# Mutations in a nanobody modelled against XapR

The target was the bacterial DNA-binding transcriptional activator XapR.

Target sequence: MERVHRIDLKLLRYFLAVAEELHFGRAAARLNMSQPPLSIHVKELENQLGTPLFVRHSRSVALTHAGKILMEESRRLLFSANQAFAARGTDRTR

Starting nanobody, numbered sequentially along the chain: EVQLVESGGGVVQPGGSLRLSCVASRITSSLFFMAWYRQTPGNQRDWLATILSERFITYADSVKGRFTVSRDNAKNTVYLQMNSLRPEDTALYYCRDASTVYWGQGTLVTVSS

Predicted complex (target, then binder):
């Protein structure tokens, strides 16, 4: 069985929520989900990208250098995906 | 129904270079990342590098500094430039995007004197 995992935009949305909150519990609340599955999905993303995105201390969470870059890139990629989904410029929102 | 085709493999001496290509039959519009893997007989495939965008590229420690990933969006192609090749880089090389379920045929790289 192949161990290749798929990255989709949902994983980027989960990552971005944690990156913006710097707190897994608050990010999970924002996403209307519990914390354990959110943590699993973020770890999944880190594994697929081959690099940690967060530094986790006993009482705090911070972004790694890669995490900071991915935060900016995730915003760009998710914005582009939403524009493509919106389909036509007659219903543009900014 | 996206198909990815690897090419550019061959036989090269230690210290040599090769550039592999991964050509997509179409780009999936919702996903932009591509990844390179390699496999030796009897082993699982090893992750080598991922390109999410031109601004986010990651590498396995074993190849960092020797391998470089780049993308040509006009050609739907991702490249793996391999420099300073070693005998342990001998493997079948594969590319994937996020939507691909099946592996392609791969492209064989042999590093030997």
């Amino acid at each position: 069985m192949e161990r290749v995992h798929r990255i989709d935009l949902k994983l980027l949305r989960y990552f971005l929520a944690v990156a913006e909150e710097l707190h897994f519990g608050r990010a999970a609340a924002r996403l209307n989900m519990s914390q354990p599955p959110l943590s699993i999905h973020v770890k999944e993303l880190e594994n697929q990208l081959g690099t940690p995105l967060f530094v986790r201390h006993s009482r705090s969470v911070a972004l790694t250098h890669a995490g900071k870059i991915l935060m900016e890139e995730s915003r760009r990629l998710l914005f582009s995906a939403n524009q493509a989904f919106a389909a036509r410029g007659t219903d543009r929102t900014r | 129904e996206v198909q990815l085709v690897e090419s550019g493999g061959g036989v090269v001496q230690p210290g040599g270079s090769l550039r592999l290509s991964c050509v997509a039959s179409r780009i999936t519009s919702s996903l932009f990342f591509m990844a390179w893997y390699r496999q030796t007989p009897g082993n699982q495939r090893d992750w080598l590098a991922t390109i999410l965008s031109e601004r986010f590229i990651t590498y396995a420690d074993s190849v960092k500094g020797r391998f470089t990933v780049s993308r040509d969006n006009a050609k739907n192609t991702v490249y793996l430039q391999m420099n300073s090749l070693r005998p342990e880089d001998t493997a079948l090389y594969y590319c994937r995007d996020a939507s691909t379920v099946y592996w392609g045929q791969g492209t064989l790289v042999t590093v030997s004197s």

All structures and effects on binding were computed rather than measured.

## Round 1: A98L

The predicted interaction of the A98L variant gained strength over the starting design. In the binder's CDR3, A98 had formed a backbone hydrogen bond with target R6. Leucine instead paired its backbone with that of target I7 and packed against the same residue, plausibly anchoring this target loop with a larger nonpolar surface.

Elsewhere, binder F33 reached target L12, binder L52 shifted from target L77 to L49, and binder R96 gained a hydrogen bond to the backbone of target H5. The variant became the parent sequence.

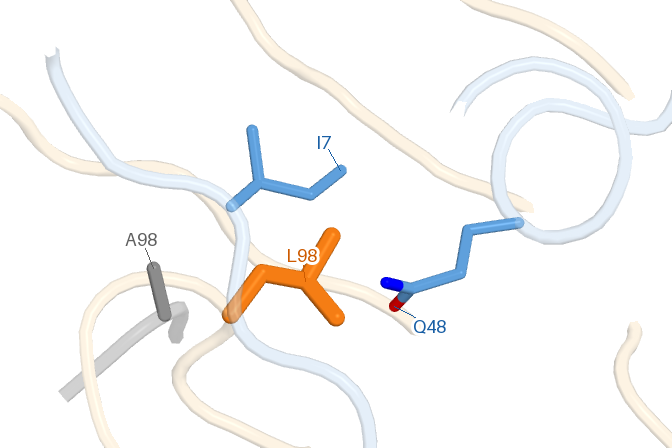
A98L with the old side chain in gray, the new one in orange, and target I7 and Q48 in blue. Each close-up shows one of several predicted models, with close polar atoms joined by dashes; the description keeps to bonds found in a majority of the models.

## Round 2: S99K

When S99K was introduced into the binder, predicted binding stayed about the same. The CDR3 serine had only grazed target R6 and I7. Lysine gained a backbone hydrogen bond with target R6, while binder R96 lost a hydrogen bond to target Q48. The gain and loss may have offset each other, and the parent sequence was kept.

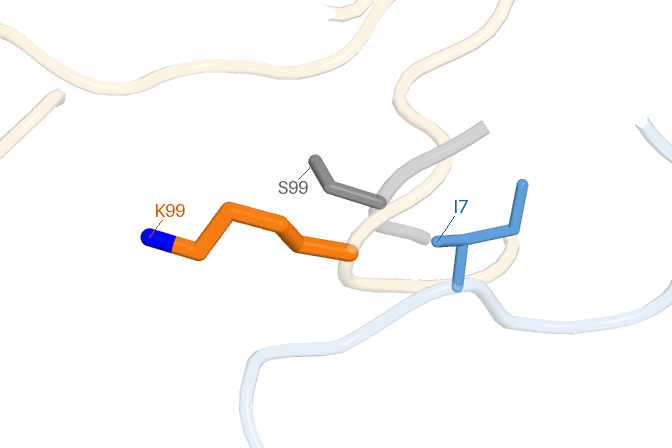
S99K beside target I7.

## Round 3: F33K

F33K was expected to weaken the complex greatly. In CDR1, the phenylalanine ring had rested against target I7, L12 and L77, and with lysine the binder could not be placed reliably. These aliphatic target side chains offered nothing to compensate a buried charge, which probably explained the loss. F33 was retained.

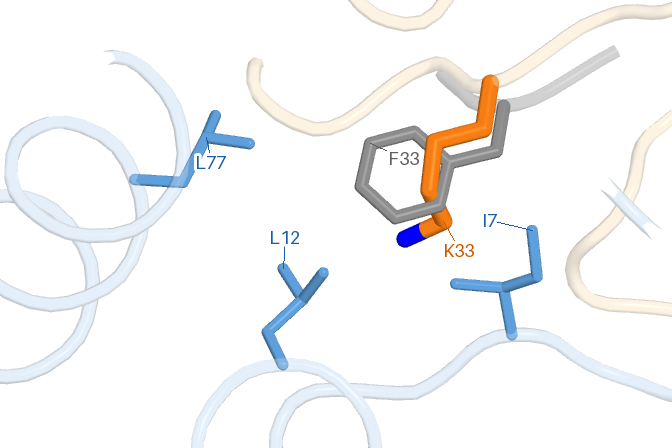
F33K among target I7, L12 and L77.

## Round 4: R55W

In the predictions, R55W appeared to compromise binding severely. The CDR2 arginine had lain against target E73 and R76, forming a salt bridge with E73 despite the nearby positive charge of R76. No dependable binding geometry emerged for tryptophan. Its large neutral ring apparently could not substitute for the ion pair, and the mutation was dropped.

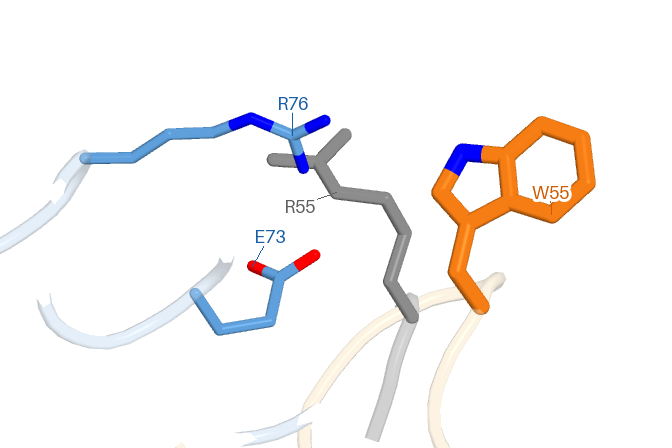
R55W near target E73 and R76.

## Round 5: L31R

The modelled interaction of the L31R variant lost much of the strength of the parent sequence. L31, in CDR1, had packed against target L9, whereas arginine found no lasting partner. Binder F33 also lost its hold on target I7 and L12, suggesting that a charge here disturbed the adjoining hydrophobic cluster. Leucine stayed.

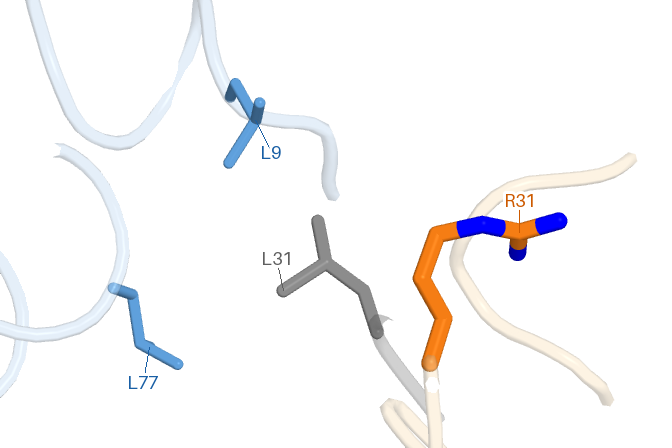
L31R with target L9 and L77.

## Round 6: T58R

With T58R in the binder, predicted binding weakened. The CDR2 threonine had hydrogen-bonded to the backbone of target L49. Arginine exchanged that bond for packing against target A66, and binder T50 lost its bond to the backbone of target Q48. A short hydroxyl-bearing side chain seemed better suited to this close approach to the target's main chain, and T58 was kept.

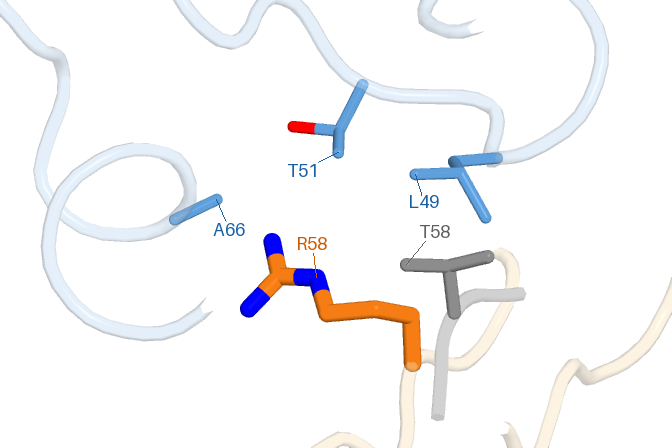
T58R near target L49, T51 and A66.

## Round 7: F33G

F33G was expected to weaken the complex. Removing the ring removed its packing with target I7, L12 and L77, and glycine made no persistent contact. Binder T58 picked up target T51, but binder R96 lost its bond to the backbone of target H5. The penalty was smaller than with lysine, as though an empty space cost less than a buried charge. The parent sequence stood.

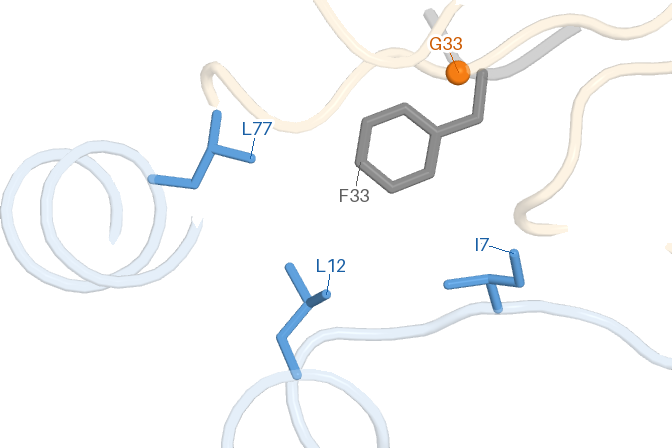
F33G with target I7, L12 and L77.

## Round 8: T50H

As modelled, T50H appeared to compromise binding heavily. T50, in CDR2, had formed a hydrogen bond to the backbone of target Q48, and the histidine variant had no well-defined position on the target. Histidine can also form hydrogen bonds, but its ring may have been too bulky for the space. It was not adopted.

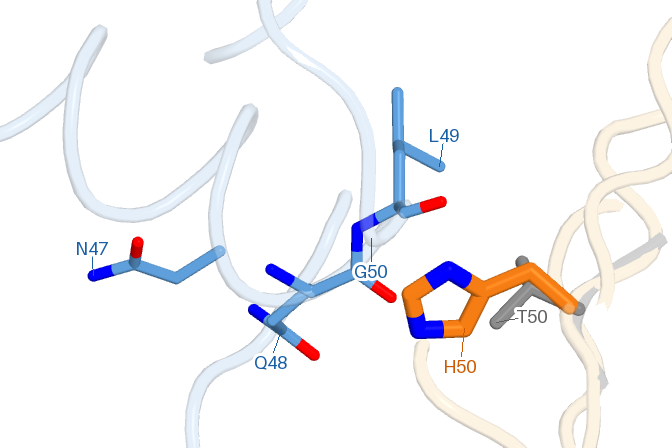
T50H laid onto the parent's pose, with target N47, Q48, L49 and G50.

## Round 9: R55E

The computed interaction of the R55E variant was far weaker than that of the parent sequence. Reversing the charge replaced the salt-bridge partner of target E73 with another acid, and no reliable complex was obtained. Any attraction to target R76 was apparently insufficient. Together with R55W, this suggested that pairing with target E73 mattered more than relieving repulsion from R76. Arginine remained.

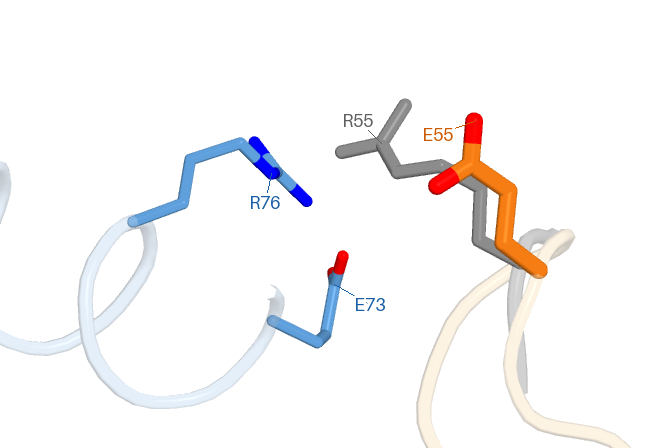
R55E overlaid on the parent's pose beside target E73 and R76.

## Round 10: S53Y

When S53Y was introduced, predicted binding fell sharply. The small CDR2 serine had sat against target E73 and hydrogen-bonded to it, but the tyrosine variant's placement was uncertain. Tyrosine carries its hydroxyl much farther from the backbone, so it probably could not preserve that bond without crowding the target helix. The mutation was discarded.

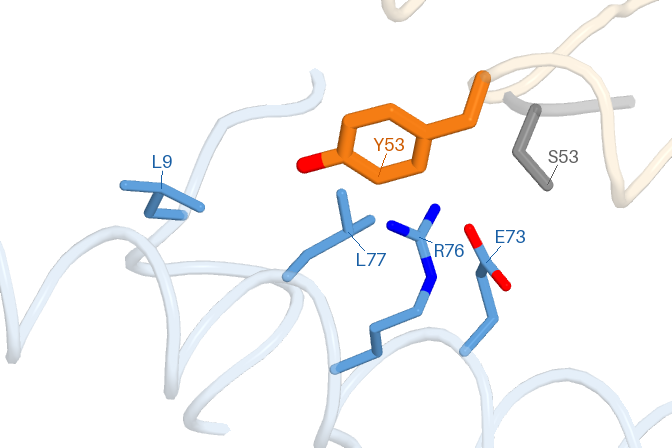
S53Y laid onto the parent's pose, with target L9, E73, R76 and L77.

## Round 11: F33H

F33H was expected to leave the complex much weaker. The packing with target I7, L12 and L77 gave way to a model with no trustworthy binding orientation. Histidine preserved an aromatic ring but added polar nitrogens. Alongside the lysine and glycine results, this implied that the site favored both bulk and nonpolar character. Phenylalanine was again retained.

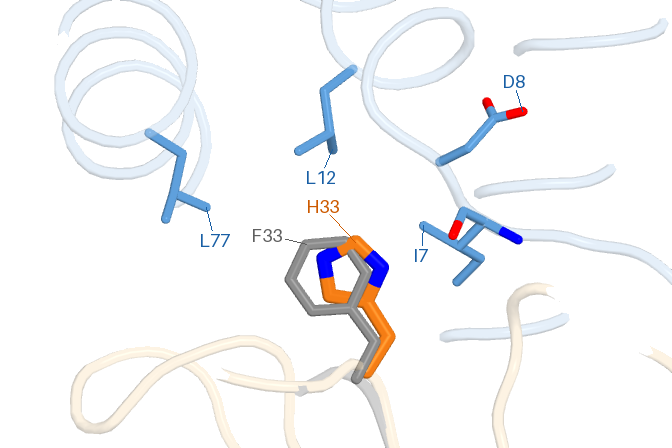
F33H superimposed on the parent's pose, with target I7, D8, L12 and L77.

## Round 12: S99E

In the calculations, S99E appeared to boost binding. Where serine had only brushed target R6 and I7, glutamate made a backbone hydrogen bond with R6 and packed against target D8. Binder T50 and R96 both lost their hydrogen bonds to target Q48.

These contacts did not fully explain the gain. Lysine had made a backbone bond to target R6 without benefit, and target D8 carried the same charge as glutamate. Attraction to the target's nearby basic residues was one possibility. S99E joined A98L in the parent sequence.

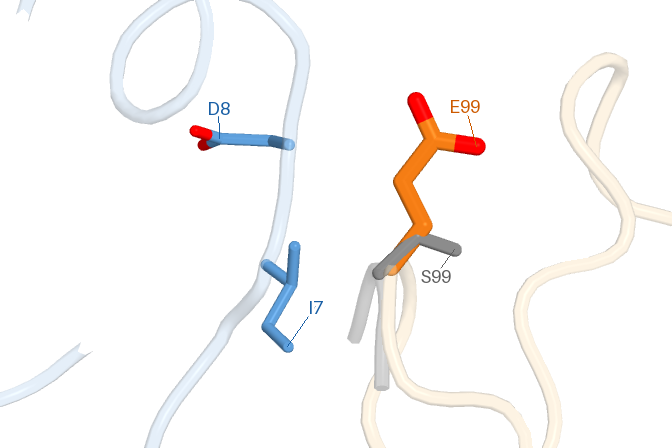
S99E beside target I7 and D8.

## Round 13: R96I

The predicted interaction of the R96I variant lost a great deal of strength against the new parent sequence. R96, in CDR3, had been only in marginal contact with target V4 and H5, yet isoleucine left the binder without a credible placement. So little contact did not account for the loss, although arginine may have supported the shape of the binder loop. It was kept.

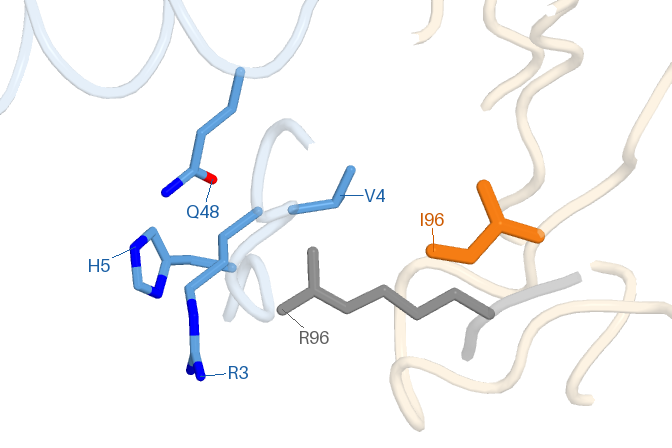
R96I with target R3, V4, H5 and Q48.

## Round 14: T50R

Once T50R was introduced, modelled binding became much weaker. Threonine had been packing against target L49, whereas arginine lay against target Q48 and hydrogen-bonded to its backbone. Binder R55 gained a salt bridge with target E72, and binder W103 reached target E2.

However, binder framework residue W47 lost target L49 and G50, and binder F56 lost target I69. As with histidine, a large side chain seemed to fit poorly, and the new contacts apparently could not repay the disrupted aromatic packing. T50 stayed.

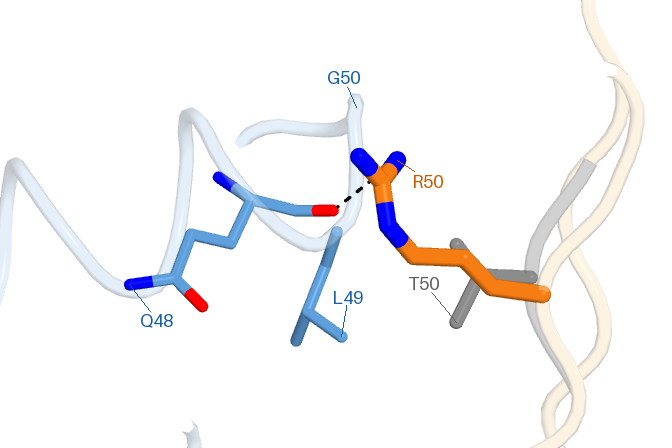
T50R near target Q48, L49 and G50.

## Round 15: L52I

L52I was expected to leave the strength of the complex essentially unchanged. At this CDR2 position, both isomers packed against target I7 and L49, suggesting that the site tolerated either branching pattern. Binder T50 regained its hydrogen bond to the backbone of target Q48 without evident benefit. The parent sequence kept leucine.

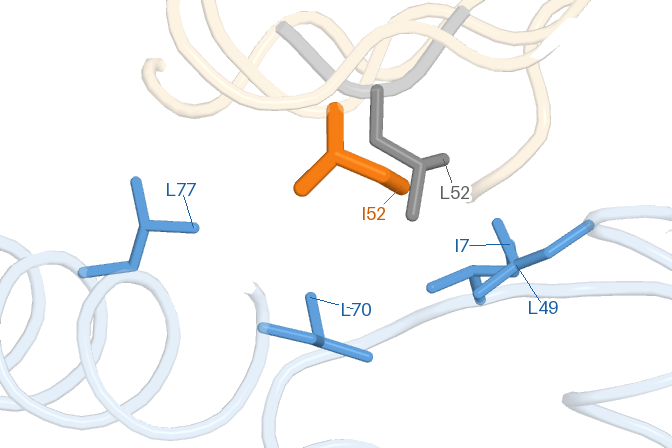
L52I among target I7, L49, L70 and L77.

## Round 16: V101R

In the predictions, V101R appeared to be neutral. The CDR3 valine had contacted target V4 and R6, and arginine kept only R6, while binder T50 recovered its bond to the backbone of target Q48. The like charges may have been tolerated because flexible side chains can turn their tips toward solvent. The mutation was not carried forward.

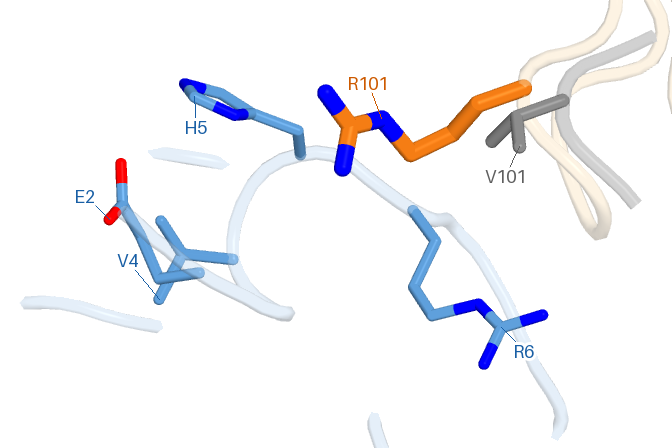
V101R with target E2, V4, H5 and R6.

## Round 17: S53K

The computed interaction of the S53K variant fell far below that of the parent sequence. Serine had hydrogen-bonded to target E73, and although lysine might in principle have formed a salt bridge there, no convincing bound arrangement was found. Taken with S53Y, the result suggested that small size mattered more here than complementary charge. Lysine was rejected.

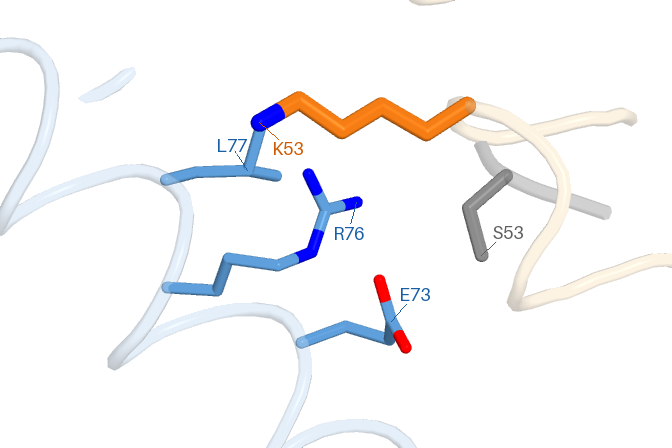
S53K overlaid on the parent's pose, with target E73, R76 and L77.

## Round 18: L31Y

With L31Y in the binder, predicted binding remained about level. Tyrosine preserved leucine's contact with target L9 and extended to target A81, while binder E99 lost its backbone hydrogen bond with target R6. Unlike arginine, the aromatic ring seemed to supply the nonpolar surface this position needed, but it brought no net advantage. The parent sequence was unchanged.

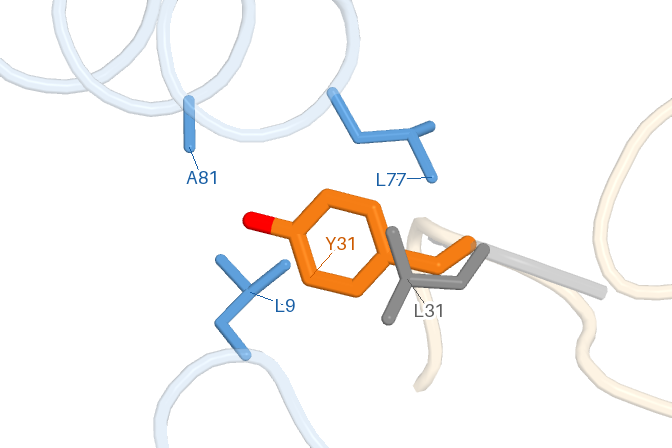
L31Y near target L9, L77 and A81.

## Round 19: S53T

As modelled, S53T appeared to boost binding. Threonine kept serine's hydrogen bond to target E73 and added packing against it, which serine no longer provided in this parent sequence. Binder F56 also reached target L53, although binder E99 lost its backbone bond with target R6. The extra methyl group plausibly tightened the fit while leaving the hydroxyl in place, as neither tyrosine nor lysine could. S53T was carried forward.

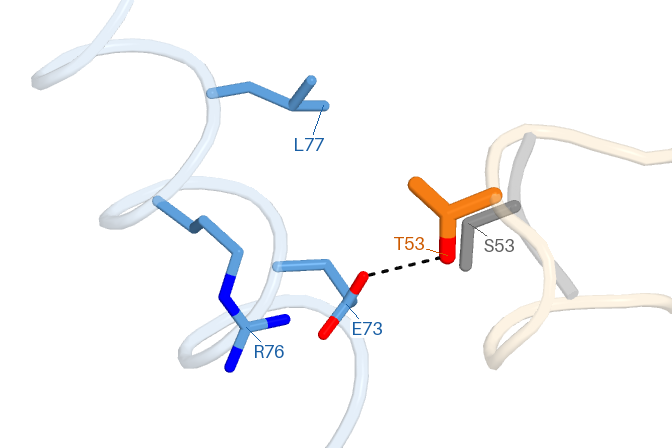
S53T beside target E73, R76 and L77.

## The final design: A98L, S99E and S53T

The best design combined A98L, S99E and S53T. It was predicted to bind far better than the starting nanobody, and its interface was modelled with confidence.

Final sequence: EVQLVESGGGVVQPGGSLRLSCVASRITSSLFFMAWYRQTPGNQRDWLATILTERFITYADSVKGRFTVSRDNAKNTVYLQMNSLRPEDTALYYCRDLETVYWGQGTLVTVSS

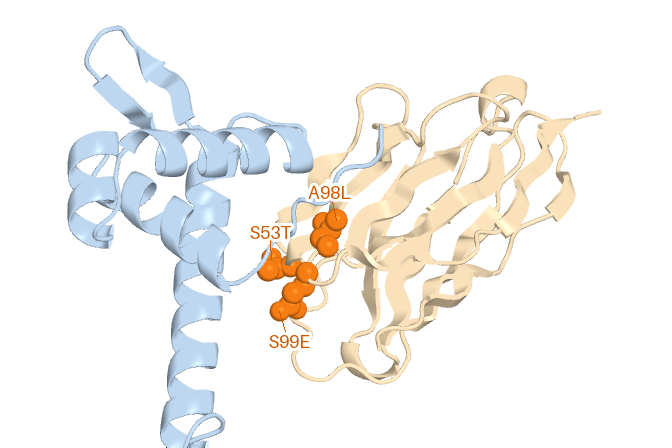
The whole final complex, with the target in pale blue, the binder in pale orange, and the side chains changed by A98L, S99E and S53T as orange spheres.

## What XapR wanted from a binder

The predictions favored a hydrophobic center. Binder F33 covered target I7, L12 and L77, and none of the replacements tried there was tolerated. Binder position 31 accepted leucine or tyrosine against target L9, position 52 accepted leucine or isoleucine against target I7 and L49, and position 98 preferred leucine to alanine beside target I7. Binder W47 and F56 added aromatic packing around target L49, though neither was tested by mutation.

Around that center, the predictions favored compact hydroxyl-bearing side chains, with threonine at binder positions 50 and 58 near target Q48 and L49, and at position 53 against target E73. They also favored arginine at binder position 55, which paired with target E72 and E73 in the final design. Binder R96 and E99 were preferred for less clear reasons, while position 101 accepted valine or arginine.

The changes to avoid, by these predictions, were polarity or loss of bulk at binder position 33, a positive charge at 31, large side chains at 50, 53 or 58, and removal of the arginines at 55 or 96. The models favored modest additions that preserved the existing hydrophobic packing.